# Nanobody contacts on a Bacteroidota ubiquitin-like domain

A binder at this site has to satisfy exposed β-strand backbone while accommodating a mixture of hydrophobic, acidic and basic side chains. The target was a ubiquitin-like domain-containing protein from Bacteroidota, possibly one domain of it. All structures and effects on binding described here came from computation, not experiment.

Target sequence: MKKEKITIKVLIENDRIYVDDYNANQKVQVIVNKTLANLNITAEGRELRHEDGEPITDFSKTIEEANIQDGECLRFVKKSTKPDRDKGFA

Starting nanobody: QVQLQESGGGLVQAGGSLRLSCAASGRTFSIKYMGWFRQAPGKEREFVATVVLSSGVTVYADFVKGRFTLSRDNAKNMVYLQMNSLKPEDTAVYYCGAALRGGVVTDPSNLAYWGQGTQVTVSS

Predicted complex (target, then binder):
Amino acid sequence: MKKEKITIKVLIENDRIYVDDYNANQKVQVIVNKTLANLNITAEGRELRHEDGEPITDFSKTIEEANIQDGECLRFVKKSTKPDRDKGFA
Amino acid sequence: QVQLQESGGGLVQAGGSLRLSCAASGRTFSIKYMGWFRQAPGKEREFVATVVLSSGVTVYADFVKGRFTLSRDNAKNMVYLQMNSLKPEDTAVYYCGAALRGGVVTDPSNLAYWGQGTQVTVSS
């Protein structure tokens, strides 16, 4: 039986959207890995969320088990960290 | 190899509509997504819209705001950009592009093939 294939969008900072196809039986970690590799960014300080904002914290779940929908735009952004005010006076 | 050919550009008054077409030929089974960029004189190419051919999933630039609709016809290897409520600022050369793998849709460097462009001119 052929595995279900879905398209997932990943929103990164600066309104960049990474788009790719996945099998619903693949782990969420695969989405993260492809996104990181294709944008040459690291996972540090980032969190993954559903389109509605609900966190996705267990990347070992399959895409199906995490209830990620075909065409859904996940958010994988750094927590807001303003530029340091290091022009100050240390 | 993939070849892309745009058509449907032209002159239209503000508020009018145009339908752009992009025909893909060659190794079309290799294409992951196809989309449109535009370039006004003196400006960089700007993302307009893309569609993933396997699923029909679309992404639109914010400035589109529902005025443009991208559709596909996989049997004919065509994508269509229906442009409604056109404004003078939509005046540009519109380029069709094709990507062979997943990528950031606003990044023109992920597009492996480009058409030659079609001019859209919206008079005020």

Numbering runs sequentially along each chain, without an antibody scheme. Initially, the nanobody's CDR3 paired with the target's strand at Ile17 and Val19, CDR2 lay over Thr7 and Lys9, and CDR1 met Asp20 and Asp21. Each mutant carried two substitutions and was compared with the current lead, at first the starting nanobody.

## The CDR3 strand and its CDR2 flank

The first mutant combined G103I and T106S. Gly103 had hydrogen-bonded, backbone to backbone, with the target's Val19, while Thr106 grazed its Arg16. Predicted binding was sharply reduced. Both contacts survived and the binder's Val105 gained packing on target Ile17, so the contacts did not explain the loss.

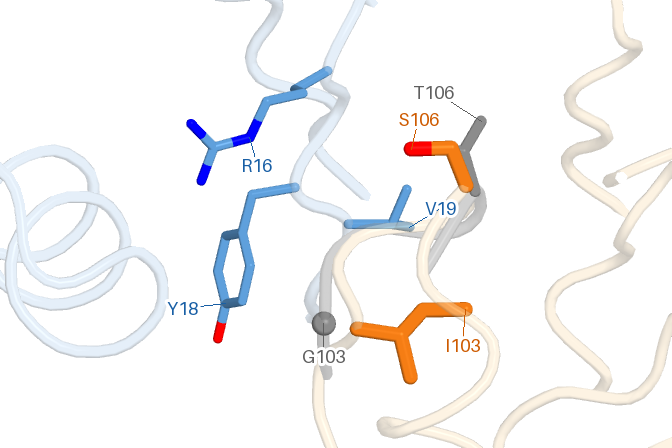
G103I and T106S beside target Arg16, Tyr18 and Val19, with old side chains gray, new ones orange and target residues blue. The close-ups each come from a single predicted structure, whose polar contacts are dashed; only those that persist from model to model count as bonds in the text.

S54N and V105H replaced a serine hydrogen-bonded to target Asp21 and a valine that paired with the backbone of target Ile17 and packed on Val19. The modelled interaction became much weaker. His105 kept the valine's contacts, but Asn54 only brushed Asp21. The binder also lost Lys32's salt bridge to Asp20 and Val104's packing on Arg16, suggesting a loosened fit.

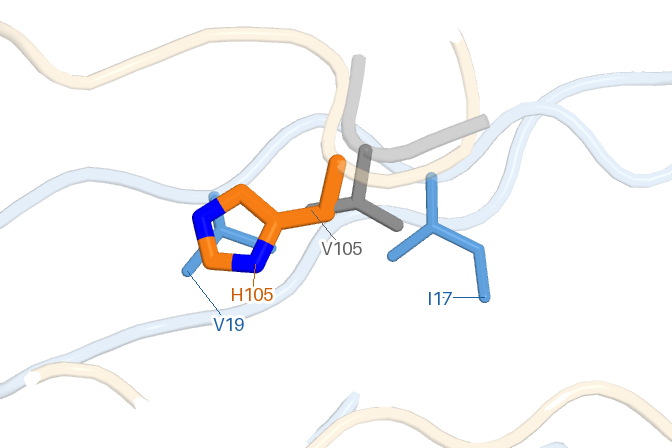
V105H beside target Ile17 and Val19.

V52Y and G103R altered the packing on target Thr7 and the glycine paired with target Val19. This mutant was expected to reduce affinity greatly. No reliable binding mode emerged, perhaps because the larger side chains crowded the interface.

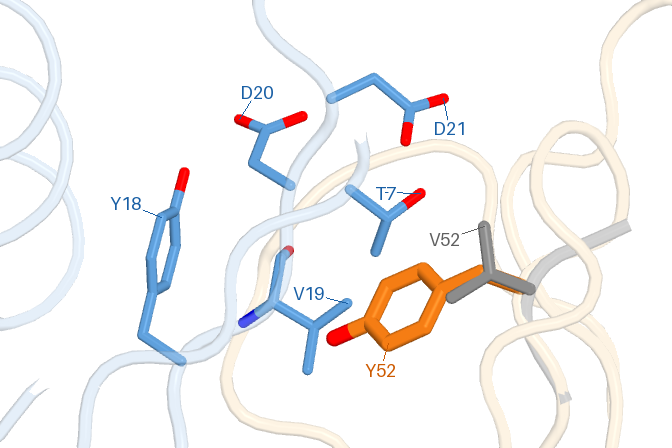
V52Y overlaid on the earlier design's pose, with target Thr7, Tyr18, Val19, Asp20 and Asp21.

V57F came with T106E. Val57 had rested on the target's Thr7, Lys9 and Gly71, and Thr106 lightly on its Arg16. Predicted binding fell steeply, and the complex could not be modelled with confidence. Repulsion between Glu106 and target Asp15 was one possible cause.

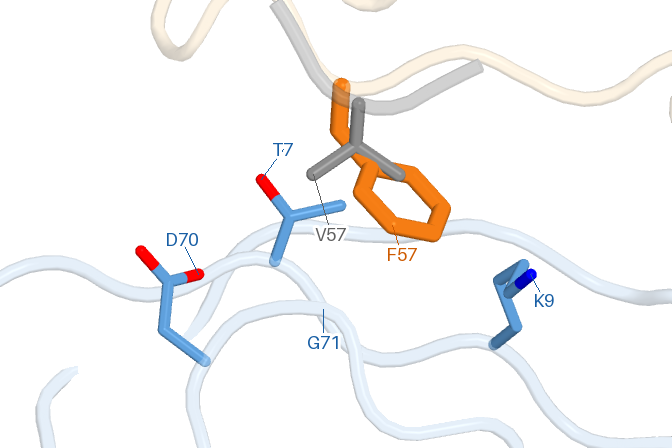
V57F near target Thr7, Lys9, Asp70 and Gly71.

## The acidic patch

K32R and V105I changed the lysine salt-bridged to target Asp20 and Asp21, and the valine against target Ile17 and Val19. The modelled interaction weakened greatly. Ile105 added packing on Ile17, but Arg32 scarcely reached Asp20, and the binder's Thr58 lost its backbone hydrogen bond to target Lys9. Keeping the positive charge had not kept the salt bridges.

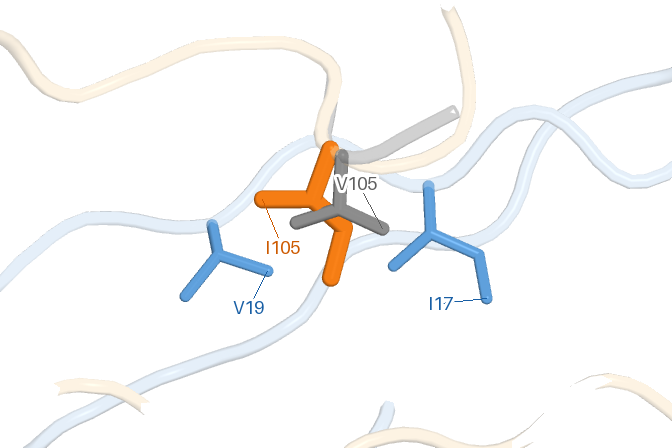
V105I against target Ile17 and Val19.

S54D and G102R replaced the serine bonded to target Asp21 and a glycine skimming target Tyr18, Val19, Asp20 and Asn38. Predicted binding was reduced. Arg102 formed salt bridges with Asp20 and Asp21, and Asp54 with target Lys5, while the binder's Val105 and Thr106 gained contact with Ile17. However, Asp54 sat near the like-charged Asp21, and the binder lost Lys32's bridge to Asp20 and Val52's packing on Thr7. These costs apparently outweighed the gains.

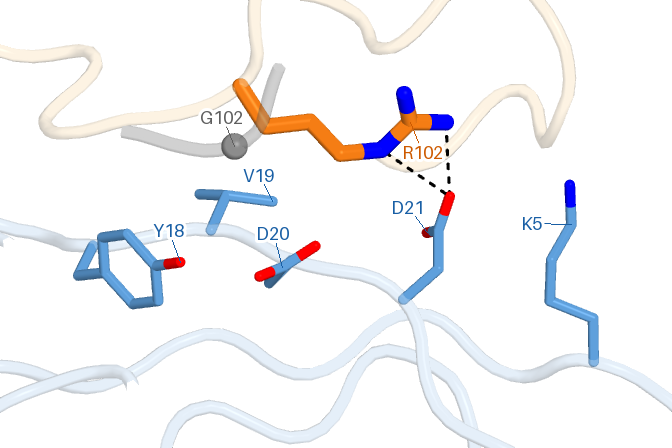
G102R with target Lys5, Tyr18, Val19, Asp20 and Asp21.

## The surface from Lys9 to Ile17

V59T and T106N changed a valine packed on target Lys9 and the threonine grazing target Arg16. The modelled interaction got stronger, and this mutant became the current lead. Thr59 hydrogen-bonded to Lys9 and packed on target Ile17. Asn106 hydrogen-bonded to the target backbone at Asp15 and Ile17 and packed on Arg16 and Ile17.

Elsewhere in the binder, Val105 gained packing on Ile17 and Asp62 no longer sat close to the like-charged Asp15, although Lys32 lost its bridge to Asp20 and Val57 left Lys9. The new hydrogen bonds plausibly helped, but neither substitution could be credited alone.

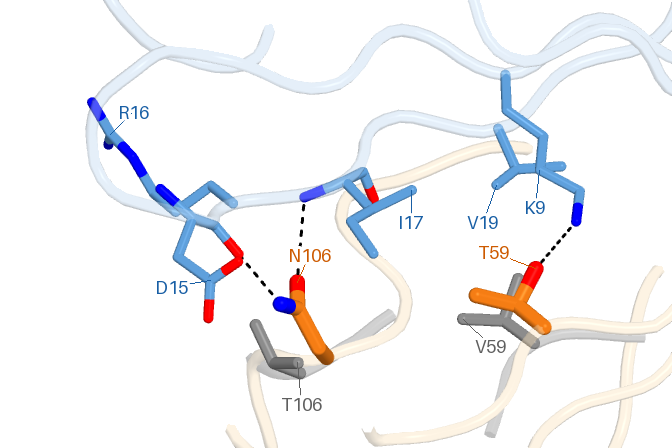
V59T and T106N with target Lys9, Asp15, Arg16, Ile17 and Val19.

T58W and V105I followed. Thr58 had bonded through its backbone to target Lys9, and Val105 lay on target Ile17 and Val19. A large drop in affinity was predicted. Both positions kept their contacts, and only the binder's Thr59 lost packing on Ile17, which left the size of the drop poorly explained.

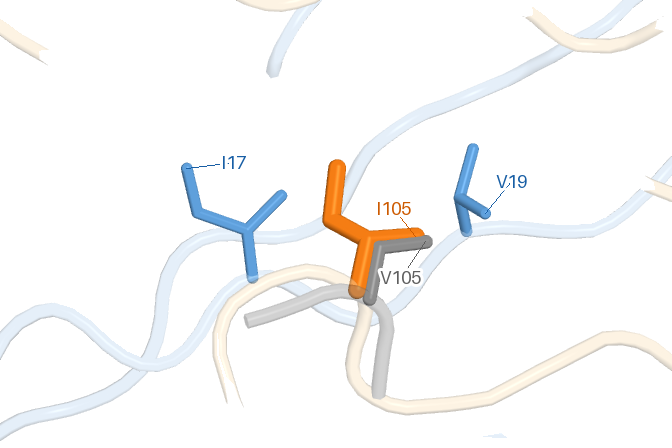
V105I beside target Ile17 and Val19.

S55R and T59W replaced the residues hydrogen-bonded to target Thr7 and Lys9, respectively. Predicted binding was severely reduced, with no dependable pose. Bulky side chains may not have fitted where small hydroxyl-bearing ones had.

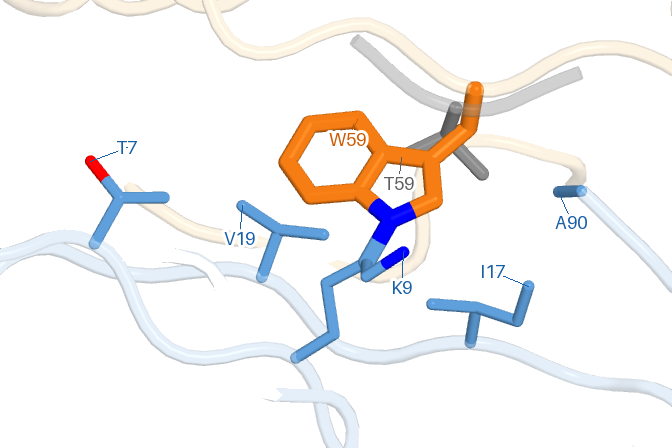
T59W with target Thr7, Lys9, Ile17, Val19 and Ala90.

S55N and N106R changed the serine bonded to target Thr7 and the asparagine holding the target backbone at Asp15 and Ile17. The modelled interaction was far weaker. Asn55 bonded to both Thr7 and target Asp70, and Arg106 held Asp15 but released Arg16 and Ile17. The binder's Thr59 and Val105 also lost packing on Ile17, while its Lys32 regained Asp20 but approached the like-charged target Lys34. The diminished contact with Ile17 was a likely contributor.

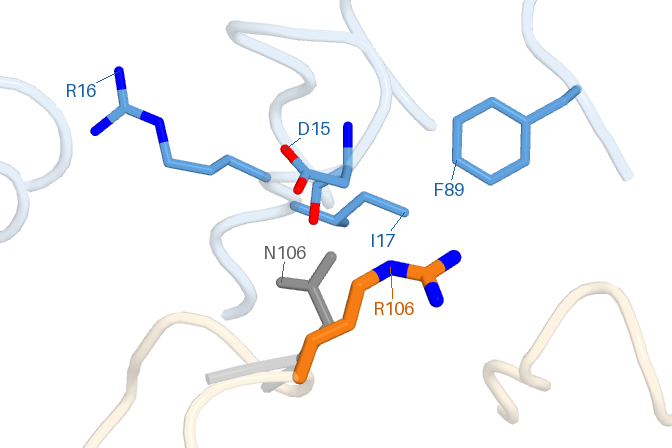
N106R with target Asp15, Arg16, Ile17 and Phe89.

## The Gly71 loop and the paired strand

V57Q and G103Y replaced the valine on target Thr7 and Gly71 and the glycine paired with target Val19. They were expected to reduce affinity substantially. Earlier contacts persisted, and Gln57 added a hydrogen bond to target Asp70. The contacts offered no explanation, though position 103 may need glycine's backbone freedom.

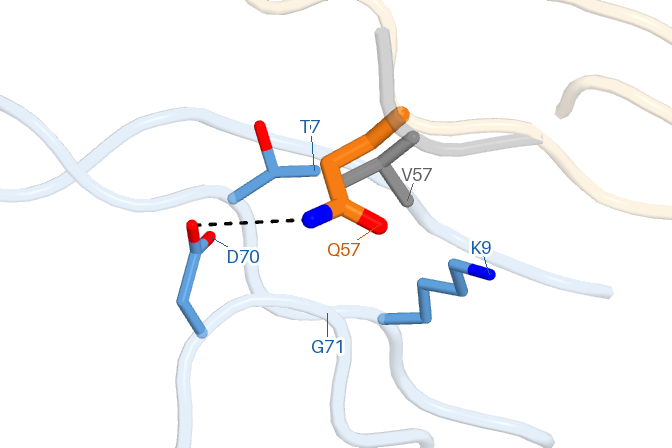
V57Q near target Thr7, Lys9, Asp70 and Gly71.

G103D and V105E put acids at the positions paired with target Val19 and Ile17. Predicted binding dropped heavily, and no trustworthy complex was obtained. Burying carboxylates against this hydrophobic stretch would probably be costly.

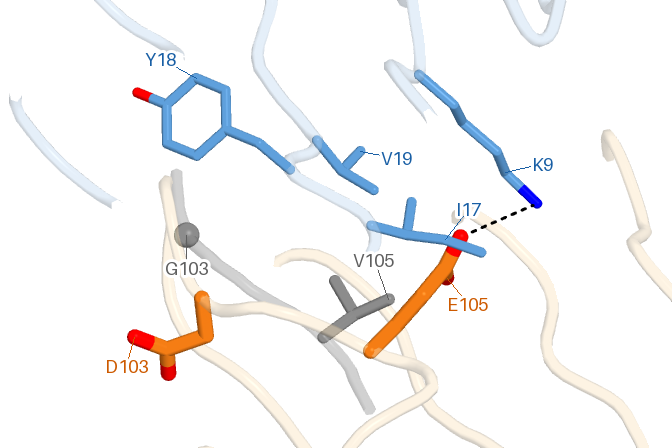
V105E and G103D with target Lys9, Ile17, Tyr18 and Val19.

V57S and N106W changed the valine on target Thr7 and Gly71 and the asparagine bonded to target Asp15 and Ile17. The modelled interaction became much weaker, and the pose was uncertain. Serine offered less packing surface, and tryptophan probably could not reproduce the amide's hydrogen bonds.

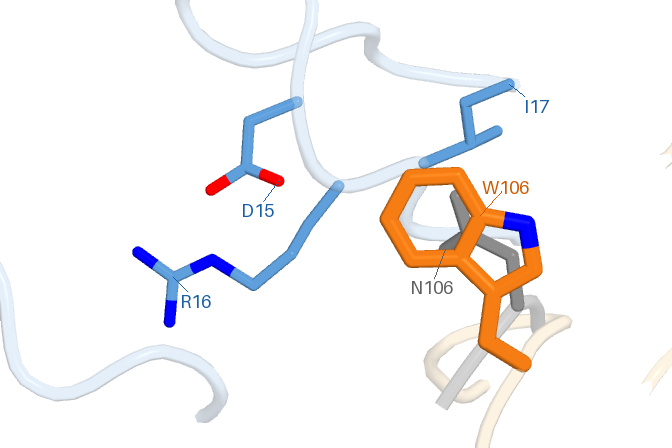
N106W near target Asp15, Arg16 and Ile17.

G103T and V104G altered the glycine paired with target Val19 and the valine packed on target Arg16 and Leu39. Expected affinity was greatly reduced, with no convincing binding mode. Moving the glycine along by one position may have both constrained the strand and removed useful packing.

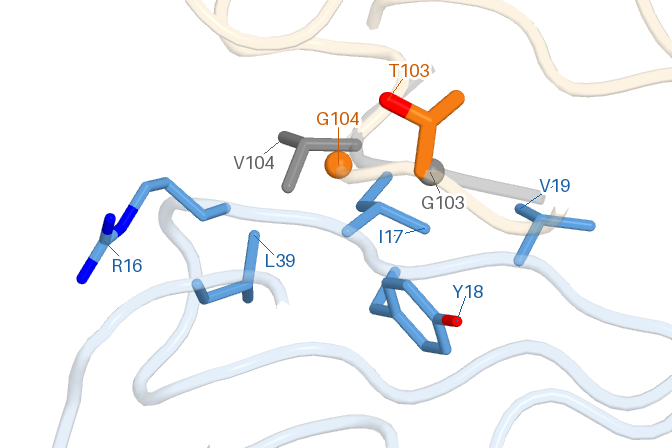
V104G and G103T with target Arg16, Ile17, Tyr18, Val19 and Leu39.

## The margins of the interface

K32F and V57H replaced a lysine that by then had no stable target contact and the valine on target Thr7 and Gly71. Predicted binding was improved, and the mutant became the current lead, retaining V59T and T106N. Phe32 packed on target Asp20 and Asp21. His57 kept the valine's contacts and both packed on and hydrogen-bonded to target Asp70, although the binder's Val52 left Thr7. Either ring might have helped by covering more surface. Gln57 had also reached Asp70, so that bond did not guarantee a gain.

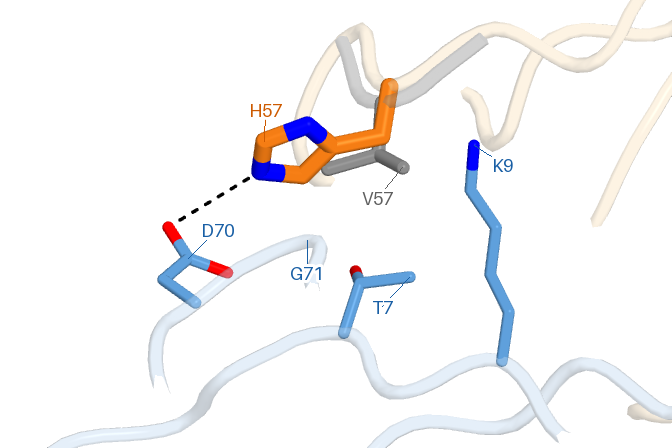
V57H with target Thr7, Lys9, Asp70 and Gly71.

G102L and G103D replaced the glycines that skimmed target Tyr18, Val19, Asp20 and Asn38 and paired with Val19. The modelled interaction weakened drastically, leaving no credible pose. Lost flexibility, or an acid near Asp20, could have been responsible.

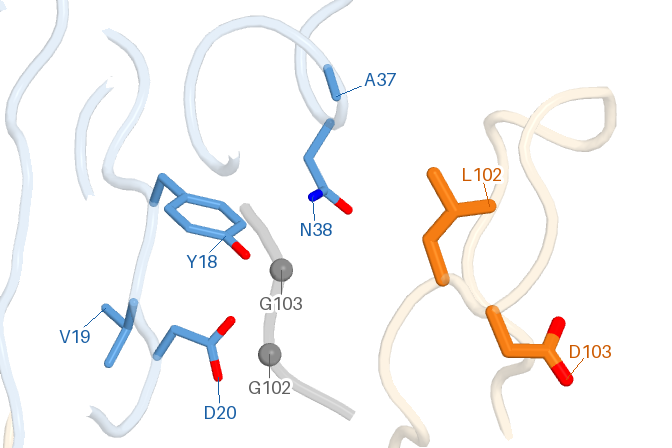
G103D and G102L overlaid on the earlier design's pose, with target Tyr18, Val19, Asp20, Ala37 and Asn38.

S54T and V104L changed the serine bonded to target Asp21 and the valine on target Arg16 and Leu39. Predicted binding was essentially unchanged, so the lead stood. Thr54 kept the hydrogen bond, and Leu104 extended its packing to target Tyr18 and Asn38. Preserving the hydroxyl and the aliphatic character probably explained the tolerance.

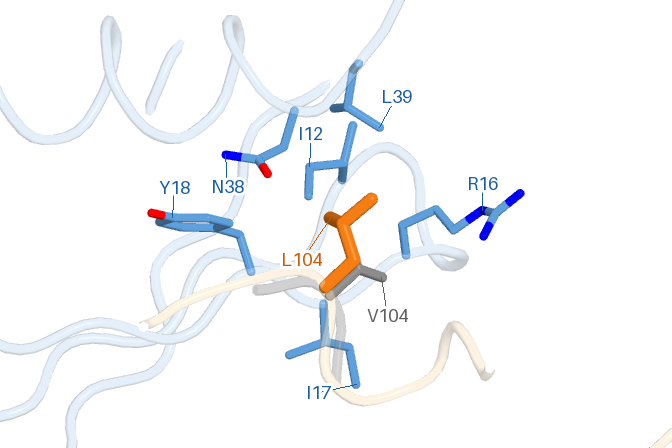
V104L among target Ile12, Arg16, Ile17, Tyr18, Asn38 and Leu39.

T59A and N106G trimmed the side chains that bonded to target Lys9, Asp15 and Ile17. This was expected to reduce affinity markedly. Neither position kept a lasting contact, and new packing by the binder's Phe32 and Tyr33 on target Val19 did not compensate. The result supported the joint importance of Thr59 and Asn106.

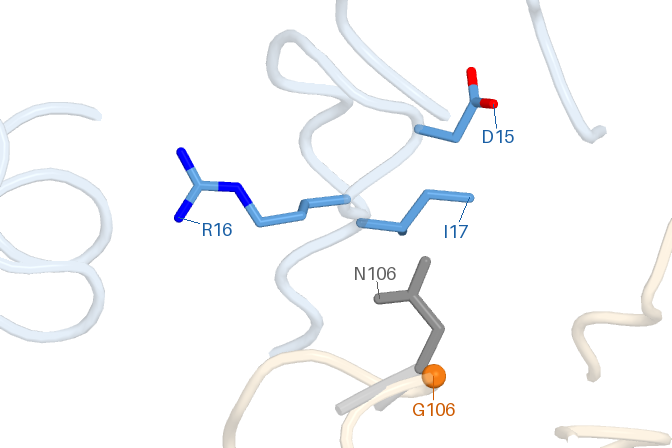
N106G beside target Asp15, Arg16 and Ile17.

## What the target favored

The best design carried K32F, V57H, V59T and T106N. Its interface was modelled with confidence, and its predicted binding was much stronger than the starting nanobody's.

Final nanobody: QVQLQESGGGLVQAGGSLRLSCAASGRTFSIFYMGWFRQAPGKEREFVATVVLSSGHTTYADFVKGRFTLSRDNAKNMVYLQMNSLKPEDTAVYYCGAALRGGVVNDPSNLAYWGQGTQVTVSS

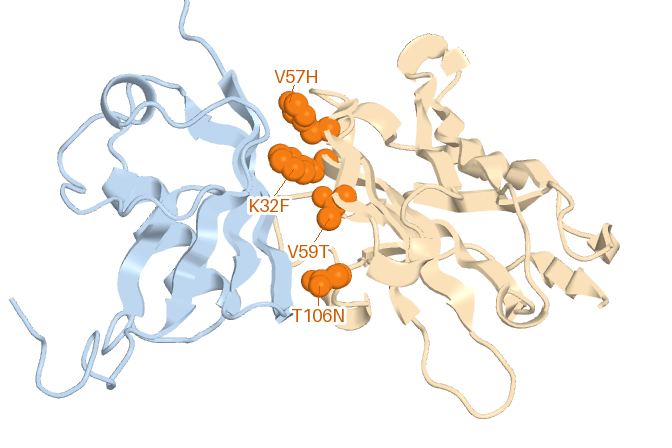
The final complex, with the target pale blue, the binder pale orange and side chains that differ from the start as orange spheres.

The predictions favored a CDR3 paired with the target's Ile17 and Val19 through Gly103 and Val105, with valine or leucine at 104 against target Arg16 and Leu39. They favored compact polar side chains alongside: Asn106 for the target backbone at Asp15 and Ile17, Thr59 for Lys9, Ser55 for Thr7, and serine or threonine at 54 for Asp21. The binder's Thr58 added a backbone bond to Lys9. At the margins, Phe32 over target Asp20 and Asp21 and His57 against target Asp70 were favored as a pair.

The predictions argued against replacing the binder's Gly102, Gly103 or Val105, adding acids to CDR3, placing bulky residues at 59 or 106, or stripping both of those side chains. Because substitutions always came in pairs, these cautions were inferences, and extra contacts alone did not ensure better predicted binding.